Stepwise substitutions in a minibinder against a phage tail assembly chaperone

The starting design is a 71-residue helical minibinder that rests its first and third helices against the target, a bacterial entry annotated as phage tail assembly chaperone protein E, or 41 or 14.

Target sequence: MSEGTTGKSVIKTLGDGTRVCCMELTVAQVRGLLQATPGNDLIDELLLEDVRLPDLPLFTGLKLVDLEQMLPSDLEVLVEGCKEANPSFFRMLAKVASPLKQA

Starting design: QETAIDRMFKKMLARFGDMSPEIKKSIEDSYEEYKKVKKTISASDELSAILVYRAAIKQVRAAVKEHLRSQ

Predicted complex (target, then binder):
């Protein structure tokens, strides 16, 4: 087991058997993702929990036009893989989003 | 000048504000907080304002789902 610069990857299988690699983001990609502003489509922001639809290409290498042809249930499987490959990033997002929520 | 986030808050209000007074107030309060944070932080530090927006999206998503479930 070597120490390397290779990030984590997690393979997810979609409902039709297609396999998608969900990848750990680089620091540059994380910075860009956190600083990105929304486009004009509320679906991009609201469809998935914790992930914007336009962010999935960064994690998966799939094009947005192809992601838009997928079932929401398959996209949720991809989000699960993105969280598995990027646990620290999503943990950080959950912490910063929680101060506005009362338990 | 109006930013993309300003437009999103206005779209959320236009699309969901009439669903319930609670959702309308939630969007309005979050938008006021976004504007306050943006004004307090220099133009070079947008991350805090963006995080207020992300929290607002999460709250609106949850509130809309609950509203639709209760209908």
């Amino acid at each position: 087991m070597s120490e390397g610069t290779t990030g984590k990857s997690v393979i997810k299988t979609l409902g039709d058997g297609t396999r998608v690699c969900c990848m750990e983001l680089t620091v540059a990609q994380v910075r860009g993702l956190l600083q990105a502003t929304p486009g004009n489509d509320l679906i991009d922001e609201l469809l998935l929990e914790d992930v914007r639809l336009p962010d999935l290409p960064l994690f998966t290498g799939l094009k947005l036009v192809d992601l838009e042809q997928m079932l929401p249930s398959d996209l949720e499987v991809l989000v699960e893989g993105c969280k598995e490959a990027n646990p620290s990033f999503f943990r950080m997002l959950a912490k910063v989003a929680s101060p506005l929520k009362q338990a | 000048q109006e930013t993309a986030i300003d437009r999103m808050f206005k779209k959320m209000l236009a699309r969901f504000g009439d669903m319930s007074p609670e959702i309308k107030k939630s969007i309005e309060d979050s938008y006021e907080e976004y504007k306050k944070v943006k004004k307090t932080i220099s133009a070079s530090d947008e991350l805090s304002a963006i995080l207020v927006y992300r929290a607002a999206i999460k709250q609106v998503r949850a509130a809309v789902k609950e509203h639709l479930r209760s209908q």

Binder helix 1 lies along target P38 to L46. Binder helix 3 runs from target L34 and Q35 to the loop around target L48, and also touches target D55, V96 and A97. All structures and effects described here are computed, and none is confirmed by experiment. Each step makes substitutions in the baseline, the best design up to that point.

Step 1 combines I50->N, Q59->R and V60->I in binder helix 3. I50 packs against target Q35, Q59 grazes target L100, and V60 has no stable contact. With these substitutions, predicted binding improves. N50 hydrogen bonds to the backbone of target L34 and Q35, while R59 only brushes target A97 and I60 stays clear. An amide suits the exposed backbone at the end of a helix and is a plausible source of the gain, though it is not tested alone. All three are carried forward.

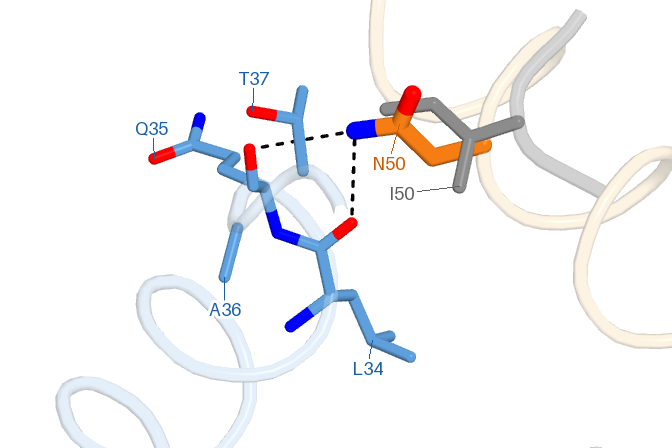
I50->N beside target L34, Q35, A36 and T37, with the old side chain in gray, the new one in orange and target residues in blue. Here and below, any dashes link polar atoms that lie close in one sampled model; the text counts only contacts that most of the models share.

Step 2 makes K58->G and R61->N in binder helix 3. K58 forms a salt bridge with target D50, and R61 hydrogen bonds to the backbone of target L46 and L47 while packing on target L46, L48 and E49. The pair renders the binder much less potent in the prediction. G58 loses the salt bridge, and N61 reaches only target L46. Shorter reach probably matters, and glycine may also loosen the helix. The baseline stands.

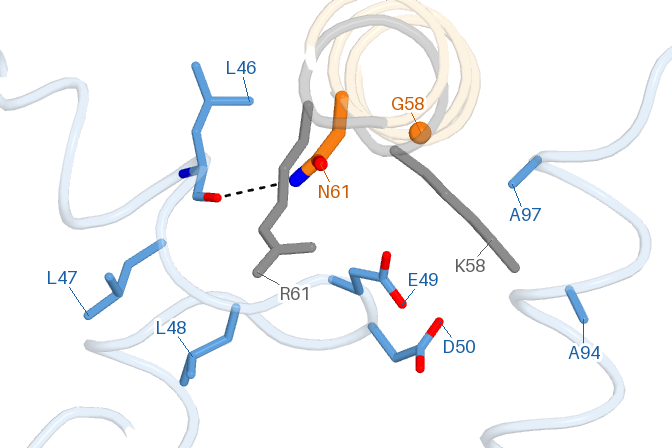
R61->N and K58->G near target L46 to D50 and A97.

Step 3 pairs K11->F, in binder helix 1, with R61->K. K11 hydrogen bonds to the backbone of target N40 and packs on target L42, and R61 holds the target L46 to E49 stretch. The computed effect on binding is unfavorable. F11 keeps the packing but cannot form the hydrogen bond. K61 bonds to the backbone of target E45, L48 and E49 in place of L46 and L47. Either change could be responsible, and neither is kept.

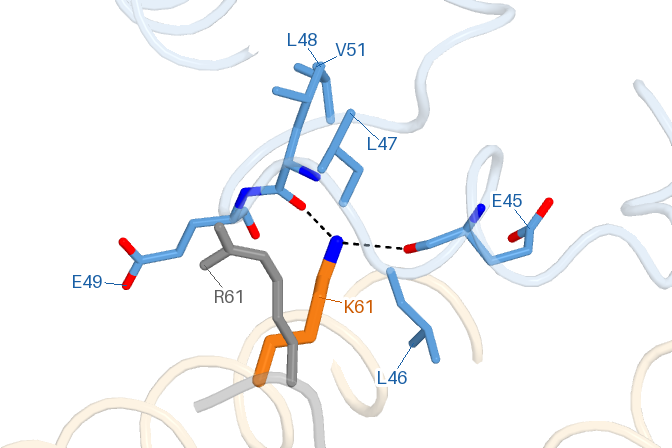
R61->K with target E45 to E49 and V51.

Step 4 makes L47->I at the start of binder helix 3, where the leucine packs on target L34. Relative to the baseline, this is predicted to give a better binder. I47 touches target Q35 as well as L34, suggesting that a side chain branched nearer the backbone fits this surface more closely. It joins the baseline.

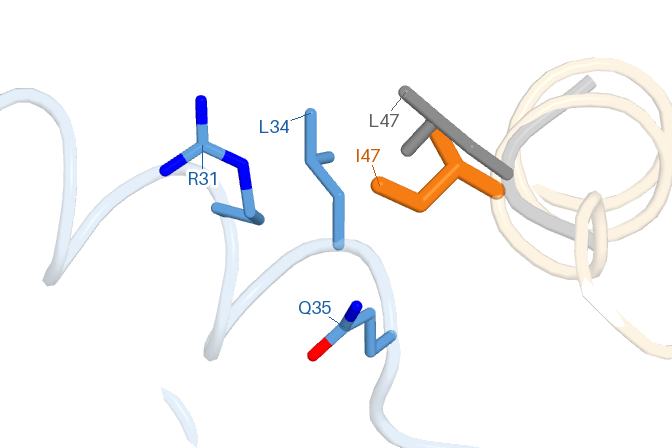
L47->I beside target R31, L34 and Q35.

Step 5 introduces K25->R in binder helix 2 and S48->T in helix 3, neither of which starts with a lasting target contact. Predicted binding moves upward. The new residues also stay off the target, although binder F16 gains packing on target L42. The contacts offer no clear explanation. Both substitutions are retained.

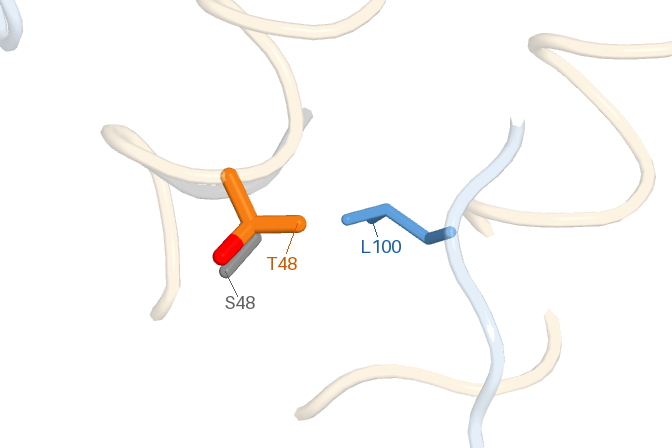
S48->T with target L100.

Step 6 tests N50->E. In the current baseline, binder N50 hydrogen bonds to the backbone of target L34, Q35 and A36. With this substitution, modelled binding weakens sharply. E50 merely packs on target L34. The likely reason is that a carboxylate, unlike an amide, cannot donate hydrogen bonds to backbone carbonyls. N50 stays.

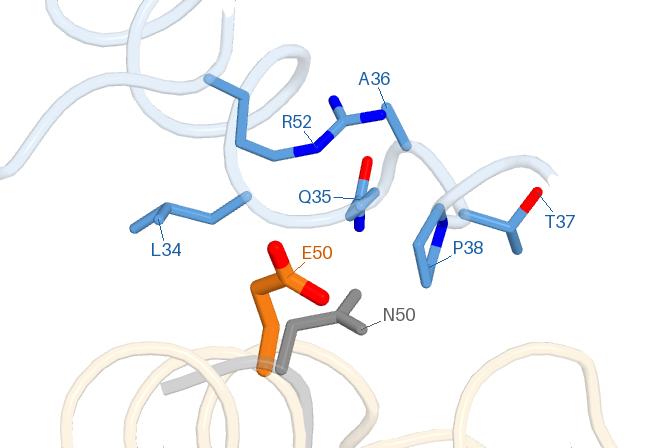
N50->E with target L34 to P38 and R52.

Step 7 makes R61->H, replacing the binder arginine that bonds to the backbone of target L46 and L47. This renders the binder less potent in the prediction. H61 retains the bond to target L46 and packs on L46 and E49, but loses target L47 and L48. Binder K58 also loses a salt bridge with target E49. Like asparagine and lysine, histidine apparently cannot match arginine's combination of length and a broad hydrogen-bonding tip. The baseline is unchanged.

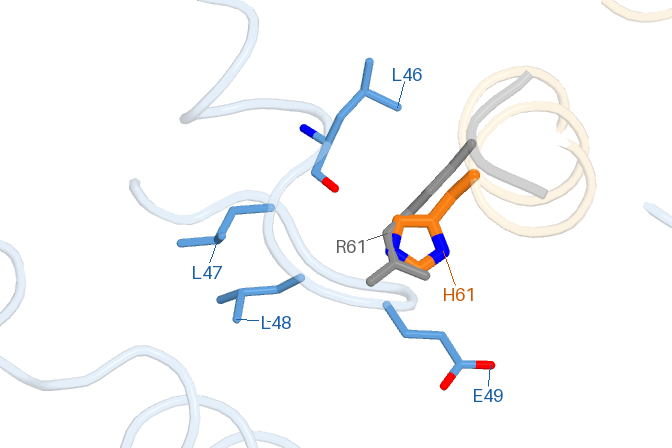
R61->H against target L46, L47, L48 and E49.

Step 8 places E33->M in binder helix 2, where the glutamate has no steady contact with the target. The predicted effect is neutral. M33 makes none either, which probably explains why removing the charge matters so little. It is not adopted.

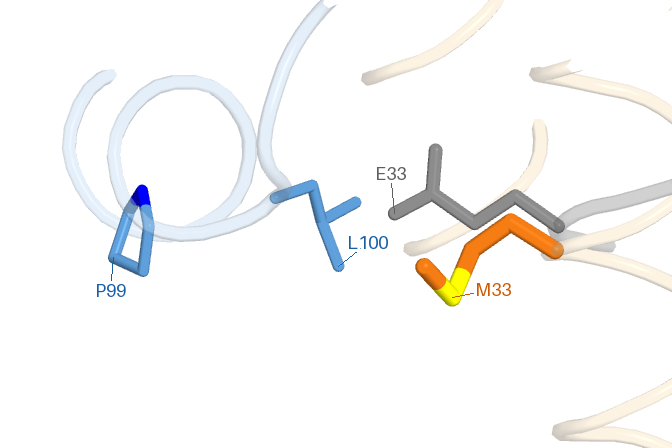
E33->M with target P99 and L100.

Step 9 combines R15->Q, N50->D and R54->K. Binder R15 packs on target L42, and N50 bonds to the target backbone at L34 to A36. Binder R54 forms a salt bridge with target D55 and lies against target R52 despite their like charges. Relative to the baseline, the result is expected to be a far poorer binder. Q15 still touches target L42, but D50 loses the backbone bonds, and K54 gives up the salt bridge and packs on target L34. Aspartate lacks a donor, as glutamate does in step 6, though the loss cannot be assigned to one substitution. None is kept.

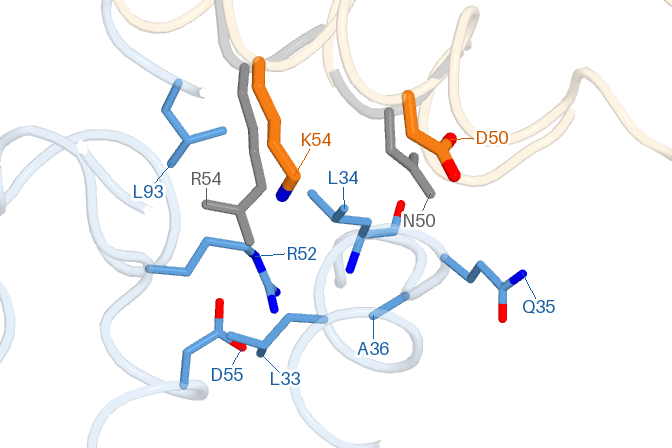
R54->K and N50->D near target L33 to A36, R52 and D55.

Step 10 makes R54->E and K58->H. Binder R54 pairs with target D55, and K58 with target E49 and D50. Predicted binding moves steeply downward. The binder has no reliable modelled placement, so new contacts cannot be read. Reversing one positive charge and largely removing another plausibly spoils the match to these acidic target residues. The baseline stands.

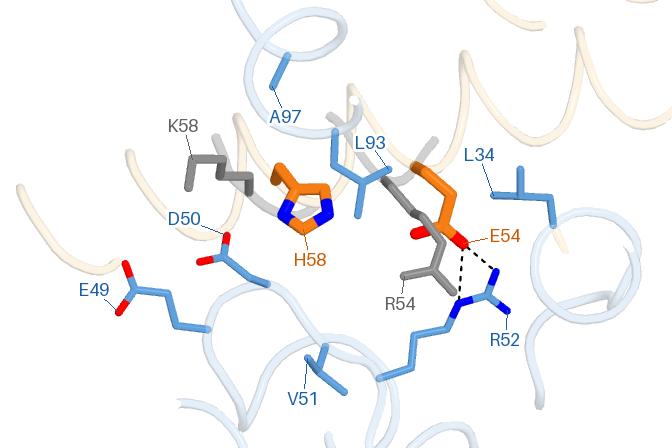
R54->E and K58->H near target L34, E49, D50 and R52.

Step 11 makes I47->L, restoring the original binder residue where isoleucine packs on target L34 and Q35. With this reversal, predicted binding weakens greatly. L47 touches only target L34. The direction agrees with step 4, but the lost Q35 contact alone does not obviously account for so large a drop. I47 remains.

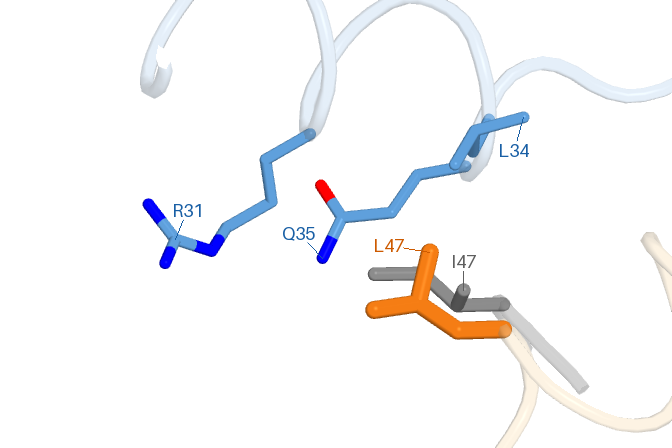
I47->L beside target R31, L34 and Q35.

Step 12 combines E33->R, N50->L and Y53->H. Binder E33 is off the interface, N50 bonds to the target backbone, and Y53 packs on target P38 and E45 and hydrogen bonds to E45. The set renders the binder far less potent in the prediction, and its position on the target becomes uncertain. A leucine side chain cannot hydrogen bond and histidine is shorter than tyrosine, so both may contribute. All three are discarded.

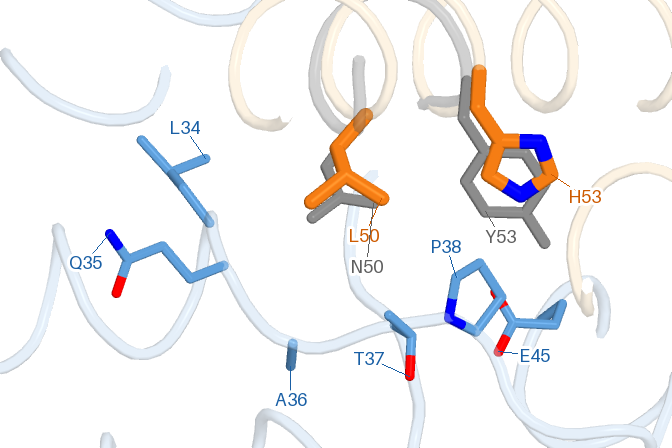
N50->L and Y53->H with target L34 to P38 and E45.

Step 13 introduces R15->F in binder helix 1, with V64->I and K65->L late in helix 3. R15 packs on target L42, while the other two have no persistent contact. The computed effect on binding is favorable. F15 packs on target L42, I64 grazes target L46, and L65 stays clear. Binder R61 adds a bond to the backbone of target L48, and binder M8 leaves target L42. Small packing adjustments around these leucines may help, but no substitution is isolated. All three enter the baseline.

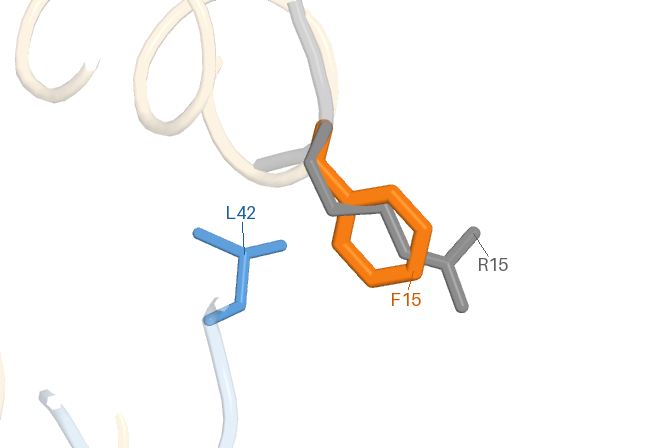
R15->F against target L42.

Step 14 makes S44->E in the binder loop before helix 3, with A49->L and A62->S in that helix. None of these residues engages the target. Relative to the baseline, the design is predicted to be an equivalent binder. The replacements also make no steady contact, consistent with tolerant positions, and are not carried forward.

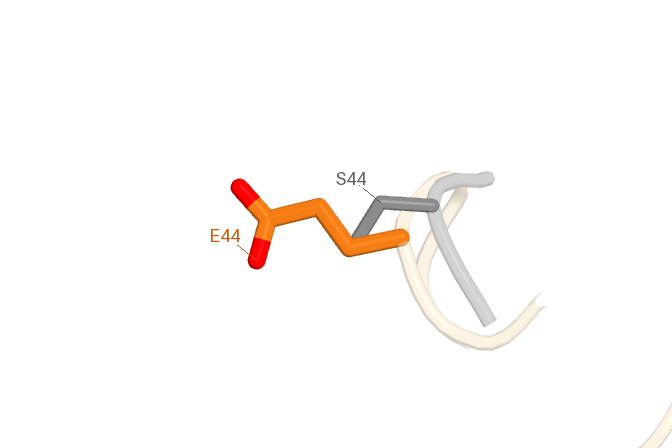
S44->E, with no target residue close enough to be drawn.

Step 15 pairs F15->E with F16->L in binder helix 1. Both phenylalanines pack on target L42, and F16 also reaches target L46. Predicted binding shows essentially no movement. E15 and L16 both touch target L42, and binder M8 regains that contact, while helix 1 loses packing on target L46 and binder K11 loses its bond to target N40. Aromatic rings therefore seem dispensable here, which cautions against crediting F15 for step 13. The baseline is retained.

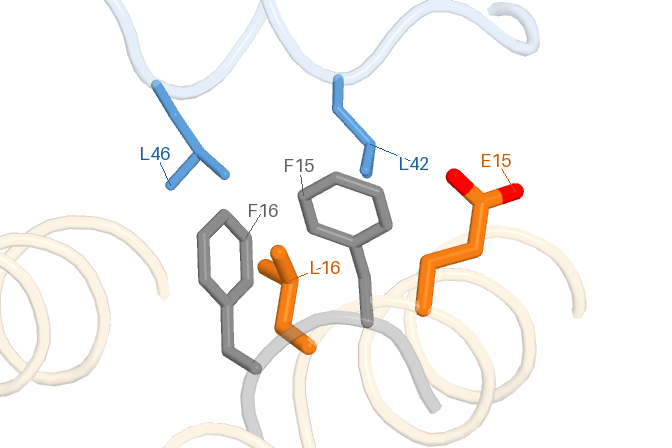
F16->L and F15->E with target L42 and L46.

Step 16 makes K11->L and Y53->Q. Binder K11 bonds to the backbone of target N40 and packs on target L42, and Y53 lies against target P38 and E45, bonding to the latter. With this pair, modelled binding weakens. L11 keeps only the packing. Q53 still touches target P38 and hydrogen bonds to target E45 and R52, but no longer packs on E45. Losing the ring or the lysine could each contribute, and neither substitution is kept.

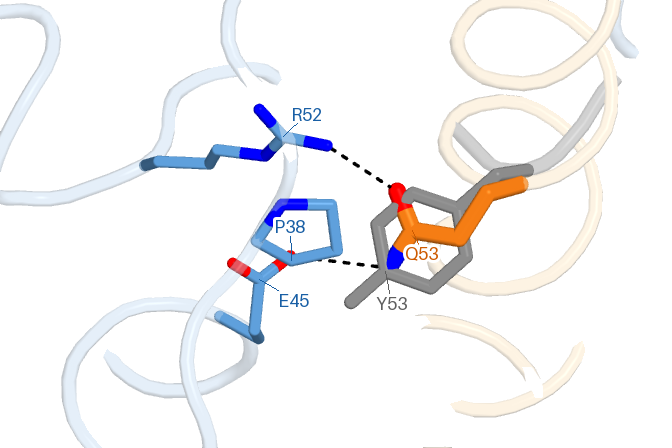
Y53->Q with target P38, E45 and R52.

Step 17 tests K36->R in binder helix 2, where the lysine has no stable target contact. This renders the binder neither more nor less potent in the prediction. R36 keeps the charge and likewise stays away from the target. The baseline stands.

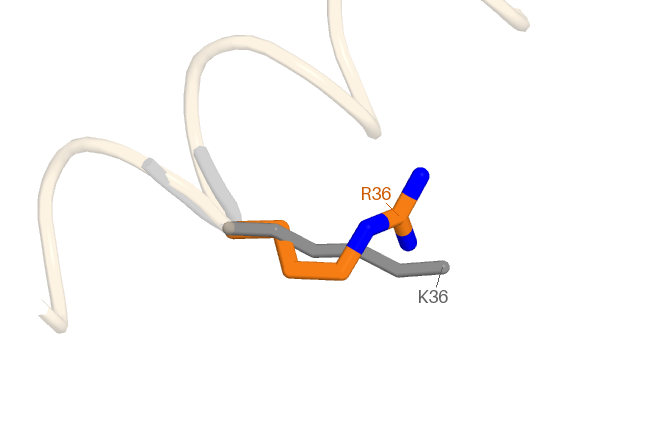
K36->R, with no target residue near enough to be shown.

Step 18 makes D6->E in binder helix 1 and I41->V in the loop after helix 2, both outside the interface. The predicted effect is neutral. Neither conservative replacement gains a target contact, and small packing shifts elsewhere appear to have little net effect. They are not adopted.

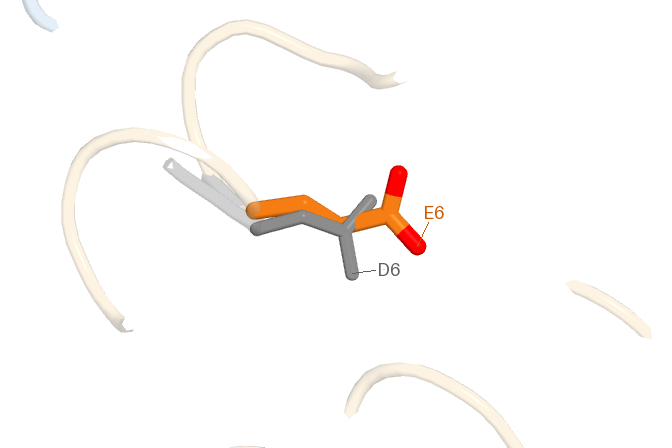
D6->E, with no target residue in drawing range.

The best design is the one from step 13, carrying R15->F, K25->R, L47->I, S48->T, I50->N, Q59->R, V60->I, V64->I and K65->L. It is predicted to bind far better than the starting design, and its interface is modelled with confidence.

Final design: QETAIDRMFKKMLAFFGDMSPEIKRSIEDSYEEYKKVKKTISASDEITANLVYRAAIKRIRAAILEHLRSQ

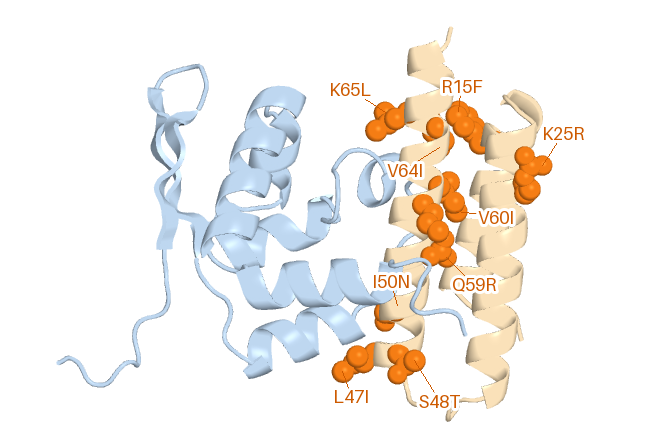
The whole final complex, with the target in pale blue, the binder in pale orange and side chains that differ from the start as orange spheres.

The predictions favor a binder whose third helix combines close packing with hydrogen bonds to exposed target backbone. Single substitutions support isoleucine at binder position 47 against target L34 and Q35, asparagine at 50 bonding to the target backbone at L34 to A36, and arginine at 61 spanning target L46 to E49. Grouped substitutions suggest, less firmly, keeping binder R54 and K58 opposite target D55, E49 and D50, binder Y53 on target P38 and E45, and binder K11 beside target N40. Binder helix 1 covers target L42 and L46 but appears to tolerate varied side chains at 15 and 16. The predictions disfavor leucine at binder position 47, acidic residues at 50 and shorter side chains at 61, along with designs that strip positive charge from 54 and 58.